# Side-chain recognition between a minibinder and a DUF4296 protein

The target, a DUF4296 domain-containing protein from Catalinimonas alkaloidigena: MWLGSCTPETDIQSGVPPEGLIDQQTMVDILIDIHLAEARANQLNIPPDSAAWYYRYQQEQILQDYGLDSARFRESYNYYLQNVPLIDEIYGALVDSLSAREARNQAVQRVPSLDSIRNAK

The starting binder, 77 residues long: QESEGDSPEEVAAKVAALEAALEEAEKEPGVLSELNRTFVKSIIRRGKKGKVGAAVIEAAEKQVEELIRKHEALVNQ

Computed backbone of the complex, before any changes:
């Protein structure tokens, strides 16, 4: 029972996972959806203050589709961010998935809408 | 995972270009979201380790450049 003893470097890097941690594969899927939504929003001429609201709105709608709220997502994301090997694996999988989608994304380069974003999944 | 045809020199050049774009984007608030910034930094880190192909690095750089241009256009309206 070594709850109070100093821990190895690995334990310091890992931290304590939050209750209800979103698993790594689901984090990758959410980040893919957020990235695609942001890429589509870049094709809009939205004022900067409205753009921030639009990005937030899109992120919340995406999380709702996974049955999640922003607080749980933020806690899980921050846990992974504090663990460089884990966040690196997540973004590696994200980049690999986006590279594959980029090869196939010609058909979905139309002016984005909420229906187009959902259907692109 | 590696891309075909990428040389270490090409990857390094694309990483440097992405770093420059990130620095420019960070001159003003509101150009990059927190998630977008972390995505770009992860690509830079992985690119330096040879774990990202030049095409993906270049696509990220062009996306950052587009966000900069769109932000400038909106501010200048």

The site is largely helical. The binder's second helix lies against target residues including His35, Phe73, Tyr77 and Tyr91, while its third helix reaches target Pro48 and Ser99. All structures and outcomes here are unverified predictions from a model, with nothing measured. Each candidate makes its replacements in the running best, initially the starting binder.

## Q63P+L67Q

Q63P+L67Q is predicted to weaken binding. In the third helix, Gln63 only grazes target His35, Ala39 and Asn42, and Leu67 grazes target Tyr55. The variant has no reliable pose. Proline may disturb the helix, though the two effects cannot be separated. The starting binder is retained.

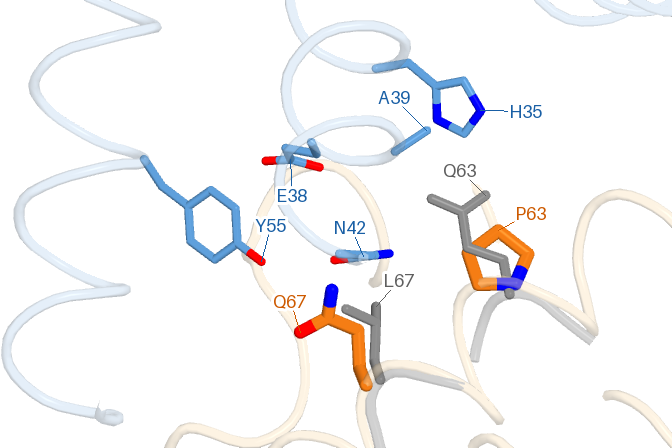
Q63P+L67Q overlaid on the earlier pose near target His35, Asn42 and Tyr55, with old side chains gray, new ones orange and target residues blue. The close-ups each come from a single predicted structure, whose polar contacts are dashed; a bond that most other predictions lack is treated as absent in the text.

## E66R+K70M

The modelled affinity of E66R+K70M comes out about even with the running best. Both original third-helix residues brush target Asn42. Arg66 rests against it and hydrogen-bonds to the target's Ile46 backbone, while Met70 lies against target Pro48, Ala51, Ala52 and Tyr55. These added contacts bring no clear gain, and neither replacement is kept.

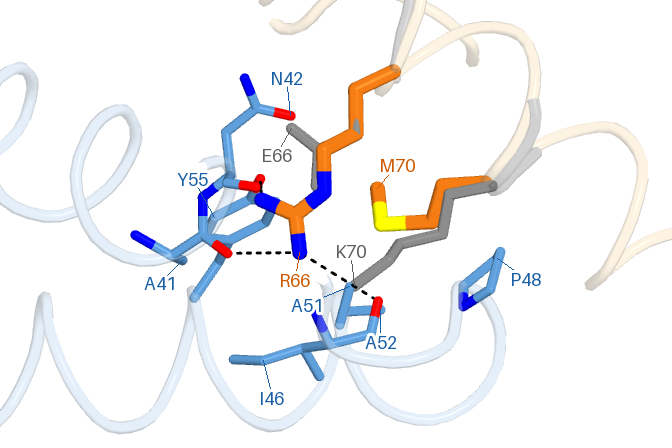
E66R+K70M near target Asn42, Ile46, Pro48 and Tyr55, with the old binder overlaid on the new pose.

## F39D+S42I

If F39D+S42I were made, binding would probably be compromised. In the second helix, Phe39 sits against target His35, Tyr91, Leu94 and Leu98, and Ser42 against target Tyr91. The variant cannot be placed with confidence. A charge on this largely nonpolar surface could be costly, as could the bulk of isoleucine. The pair is dropped.

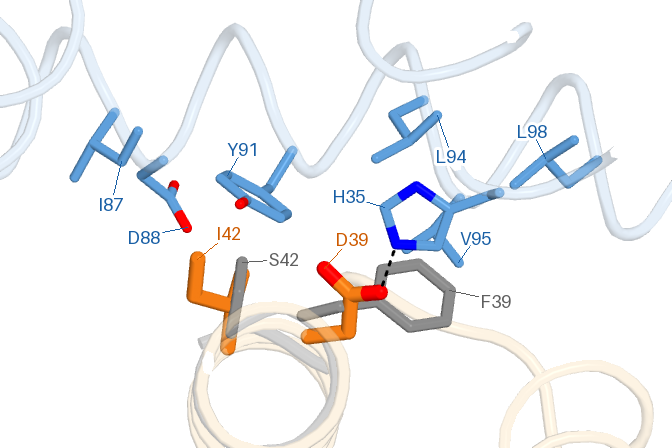
F39D+S42I beside target His35, Tyr91, Leu94 and Leu98.

## L35F+L67V

Judged against the running best, the predicted hold of L35F+L67V is far firmer. Leu35, in the second helix, meets target Phe73 and Tyr77; phenylalanine keeps these and also reaches target Leu31, Ile34 and Gln59. Val67 remains peripheral, skimming target Asn42. The ring plausibly fills a hydrophobic pocket better, although it is not tested alone.

Elsewhere, binder Asn36 and Ser42 gain hydrogen bonds to target His35 and Asp88, respectively. Binder Phe39 trades target Leu98 for Val95, and binder Arg46 leaves target Gly92. This candidate becomes the running best.

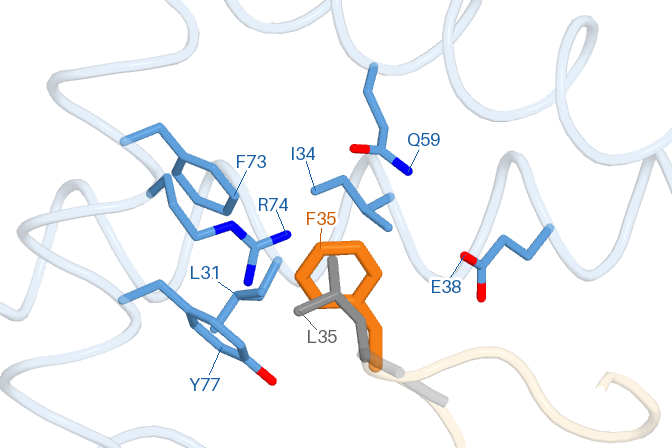
L35F among target Leu31, Ile34, Gln59, Phe73 and Tyr77.

## S42D+Q63I

The expected effect of S42D+Q63I on affinity is severely detrimental. Ser42 hydrogen-bonds to target Asp88 and rests on target Tyr91, while Gln63 lightly touches target His35. No dependable pose emerges for the variant. Repulsion between the new aspartate and target Asp88 is a reasonable suspect, but Ile63 may contribute. Neither is adopted.

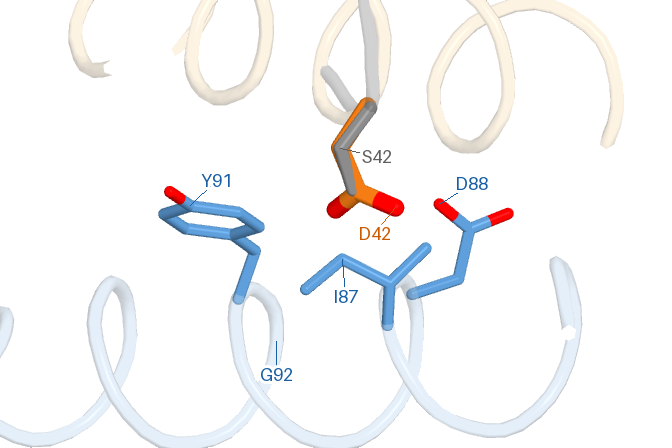
S42D overlaid on the earlier pose beside target Asp88 and Tyr91.

## F39M

For F39M, we would expect stronger binding than the running best's. Methionine preserves the phenylalanine's contacts with target His35, Tyr91 and Val95 but gives up target Leu94. The contacts alone do not explain the gain; perhaps a flexible, unbranched chain fits more comfortably than a rigid ring. Met39 is carried forward.

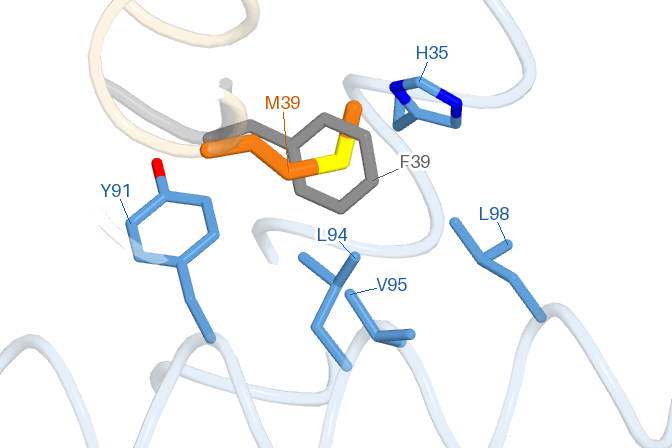
F39M beside target His35, Tyr91, Leu94 and Val95.

## R45T+R46N

R45T+R46N is predicted to weaken binding greatly. In the second helix, Arg45 lies against target Val84 and forms a salt bridge with target Asp88, which Arg46 also touches. The variant lacks a trustworthy pose. Short, neutral side chains presumably offer neither the reach nor the charge that suits this acidic spot. Both arginines stay.

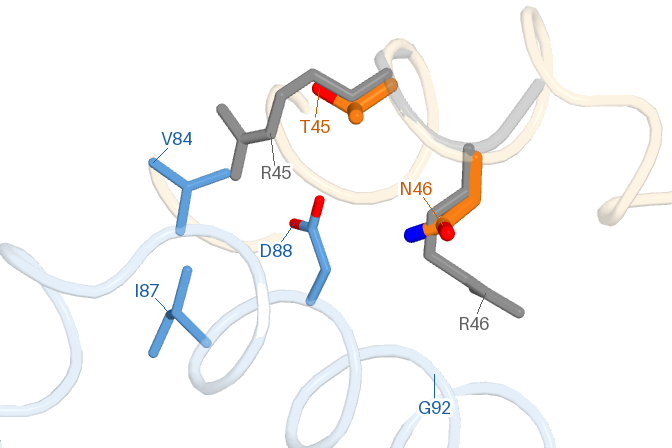
R45T+R46N overlaid on the earlier pose near target Val84 and Asp88.

## S42M+V56L

The computed affinity of S42M+V56L comes out far behind the running best. Met42 still meets target Tyr91 but loses serine's hydrogen bond to target Asp88. In the third helix, Leu56 contacts target Leu98 and Ser99 where valine touched Val95. Binder Met39 slips from target Val95 to Leu94, and binder Thr38 and Arg45 lose target Leu81 and Val84, respectively. The added bulk may unsettle the fit, and the pair is discarded.

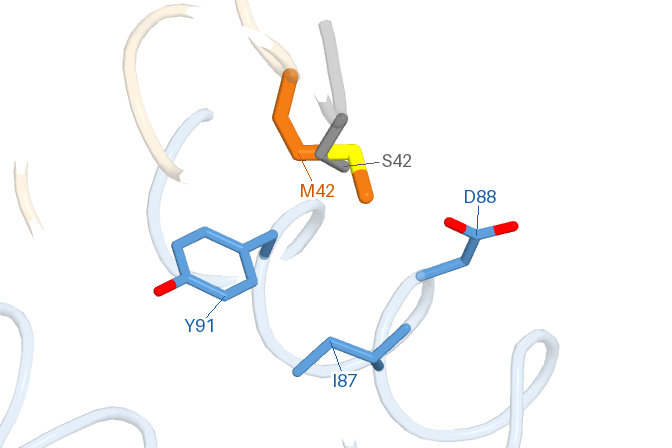
S42M beside target Ile87, Asp88 and Tyr91.

## F35D+I43V

With F35D+I43V, binding would probably be badly compromised. Asp35 touches and hydrogen-bonds to target Tyr77 but abandons target Leu31, Ile34 and Phe73. In the second helix, Val43 only skims target Val95, on which isoleucine rested. Other losses include the salt bridge from binder Glu34 to target Arg74. A hydrogen bond seems poor compensation for so much nonpolar contact. The running best stands.

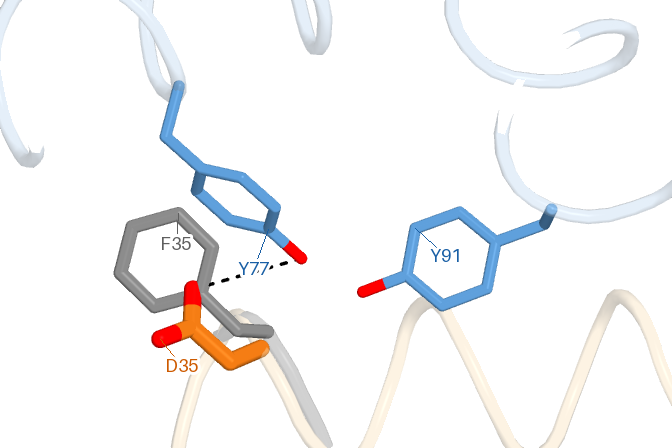
F35D near target Tyr77 and Tyr91, with the old binder overlaid on the new pose.

## E34D+R46A

Against the running best, the modelled hold of E34D+R46A is much looser. Glu34, in the second helix, pairs with target Arg74 and leans on target Tyr77; the shorter aspartate loses the salt bridge and scarcely reaches the tyrosine. Ala46 has no lasting contact in place of arginine's with target Asp88, and binder Met39 loses target Val95. Reach may matter at either position, and neither replacement is kept.

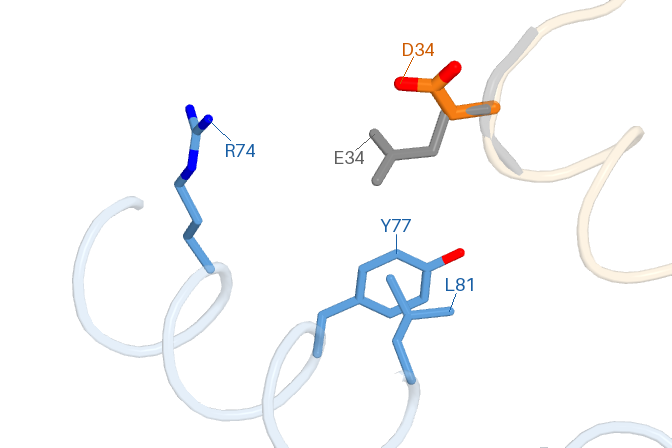
E34D near target Arg74, Tyr77 and Leu81.

## V56D+Q63E

The predicted effect of V56D+Q63E on affinity is beneficial. Asp56 retains valine's contact with target Val95 and adds a hydrogen bond to target Ser99, despite lying near the like-charged target Asp96. Glu63 turns a glancing contact with target His35 into a hydrogen bond. The new bonds may outweigh both the repulsion and the loss of binder Lys70's bond to the target's Asn42 backbone. Both replacements enter the running best and share the credit.

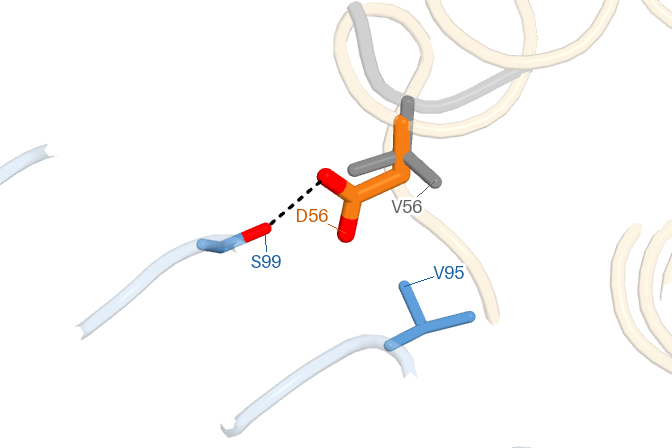
V56D beside target Val95 and Ser99.

## S42G

For S42G, we would expect far weaker binding than the running best's. Glycine removes the side chain that hydrogen-bonds to target Asp88 and touches target Tyr91, and no convincing pose remains. This lone replacement points directly to serine's value, although glycine's tendency to destabilize helices may add to the loss. Ser42 is retained.

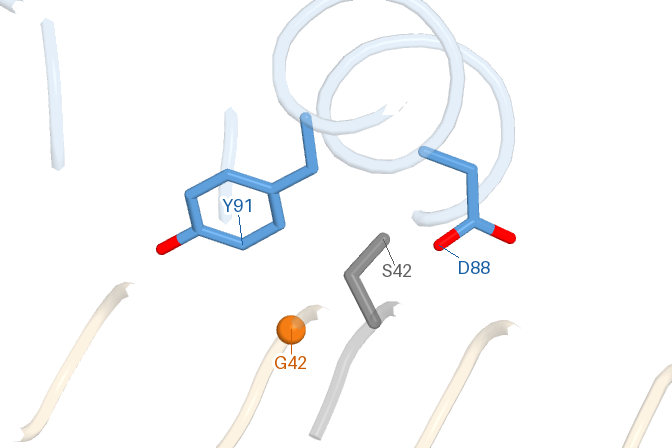
S42G beside target Asp88 and Tyr91.

## R45L+K70N

R45L+K70N is computed to weaken binding sharply. Leucine cannot reproduce Arg45's salt bridge to target Asp88. Asparagine is shorter than Lys70, which lies along target Asn42 and hydrogen-bonds to target Asn45. With the variant's placement uncertain, blame cannot be divided, and both replacements are set aside.

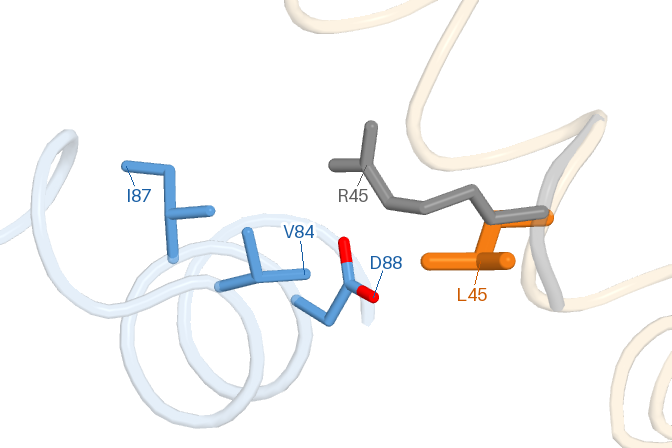
R45L overlaid on the earlier pose near target Val84, Ile87 and Asp88.

## R45K+R46P

The predicted affinity of R45K+R46P falls far behind the running best. Both arginines normally meet target Asp88, and the variant yields no reliable pose. Lysine conserves the charge, but proline may distort the second helix, so whether lysine alone would serve remains open. The running best is unchanged.

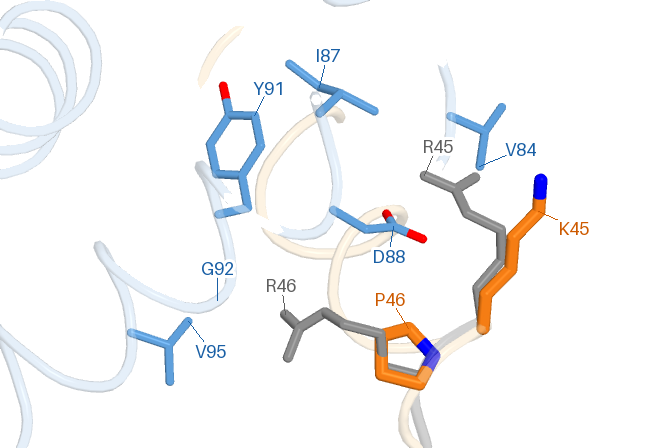
R45K+R46P overlaid on the earlier pose near target Val84, Asp88 and Tyr91.

## I43L

If I43L were made, binding would probably be about the same. Leucine rests against target Val95 just as isoleucine does, suggesting that this contact accepts either branching pattern in a nonpolar side chain of this size. With no clear advantage from leucine, Ile43 stays.

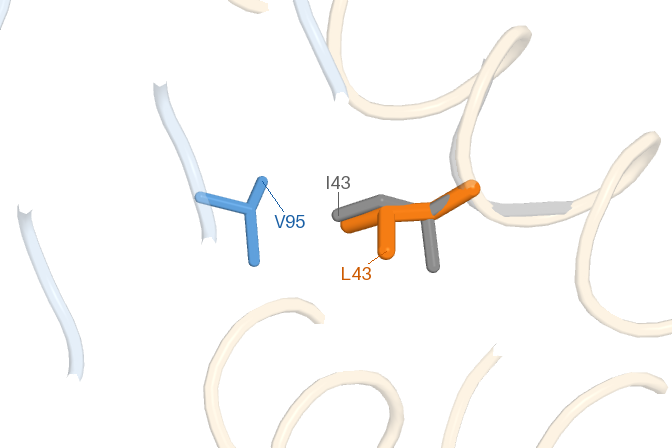
I43L beside target Val95.

## F35V+E66R

Compared with the running best, the expected hold of F35V+E66R is far looser. Val35 keeps target Leu31 and Ile34 and makes a backbone hydrogen bond to target Tyr91, but loses target Gln59, Phe73 and Tyr77. Arg66 makes no stable contact where glutamate brushed target Asn42. Binder Lys70 regains its bond to that residue's backbone, while binder Glu63 and Leu74 lose their links to target His35 and Asn45, respectively. Since E66R appeared earlier in a neutral pair, an underfilled pocket is the likelier cause. Neither replacement is kept.

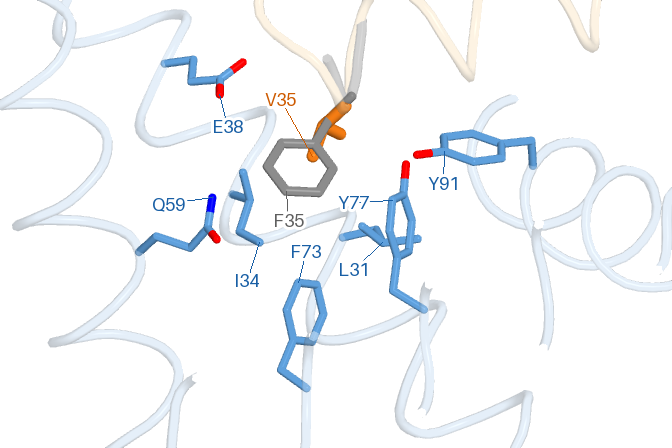
F35V among target Leu31, Ile34, Phe73, Tyr77 and Tyr91.

## I43A+R45F

The modelled effect of I43A+R45F on affinity is strongly detrimental. Ala43 no longer holds contact with target Val95. Phe45 lies against target Val84 and Asp88 but cannot form arginine's salt bridge. The pose shifts: binder Phe35 leaves target Leu31 and Ile34 for His35, and binder Ser33 loses its hydrogen bond to target Glu38. Fresh contacts from binder Glu34 to target Phe73 and Tyr77 apparently cannot compensate. The pair is dropped.

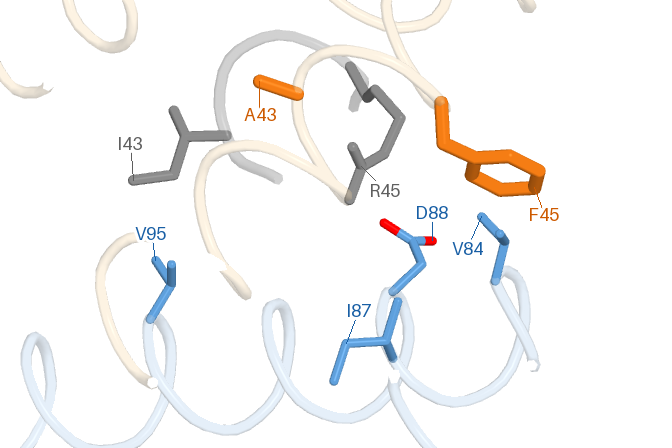
I43A+R45F near target Val84, Asp88 and Val95.

## M39I+K70Y

For M39I+K70Y, we would expect much weaker binding than the running best's. Met39 fits against target His35, Tyr91 and Val95, and Lys70 engages target Asn42 and Asn45; the variant has no credible pose. Isoleucine's branching near the backbone or tyrosine's bulky ring could be responsible. The running best is retained.

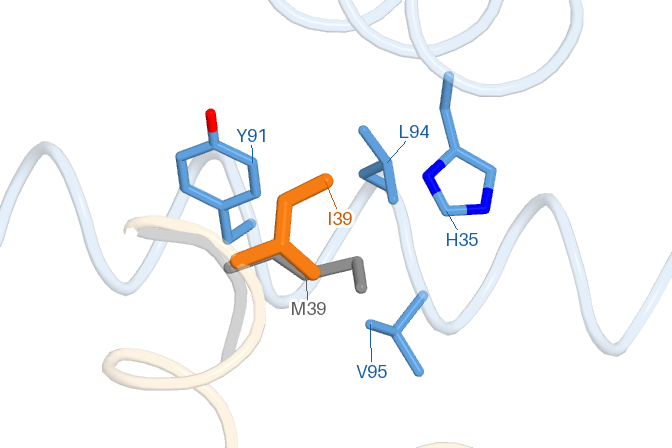
M39I overlaid on the earlier pose near target His35, Tyr91 and Val95.

## The resulting design

The best design overall carries L35F+F39M+V56D+Q63E+L67V. It is predicted to bind far better than the starting binder, with a confidently modelled interface.

Its sequence: QESEGDSPEEVAAKVAALEAALEEAEKEPGVLSEFNRTMVKSIIRRGKKGKVGAADIEAAEKEVEEVIRKHEALVNQ

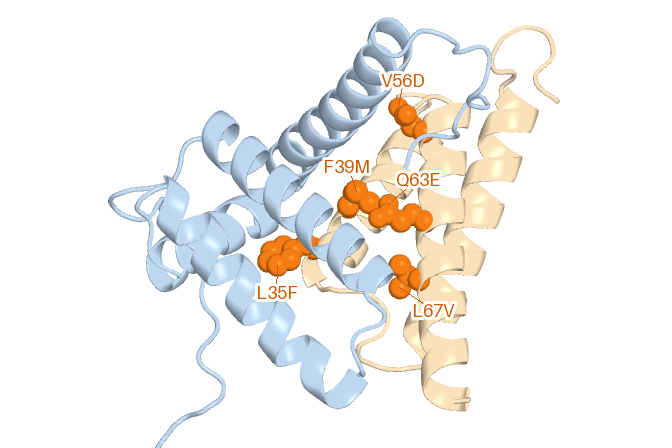
The whole final complex, with the target pale blue, the binder pale orange and side chains that differ from the start as orange spheres.

## What this target wants from a binder

The predictions favor a second helix with a nonpolar center and charged flanks. Binder position 35 suits a large aromatic side chain spanning target Leu31, Ile34, Gln59, Phe73 and Tyr77. Position 39 prefers methionine to phenylalanine against target His35, Tyr91 and Val95, and position 43 accepts isoleucine or leucine. Position 42 favors serine, which is small and can hydrogen-bond to target Asp88. Arginines at 45 and 46 complement that same aspartate, and glutamate at 34 reaches target Arg74, although these three are only ever replaced in paired changes.

On the binder's third helix, Asp56 and Glu63 are favored together, accepting hydrogen bonds from target Ser99 and His35. Position 70 appears to suit a long, flexible side chain such as lysine or methionine.

The predictions argue against glycine at 42. With the caution due to paired replacements, they also disfavor bulk or negative charge there, smaller side chains at 34, 35 or 43, aspartate or isoleucine at 39, loss of the arginines, and proline within the contacting helices.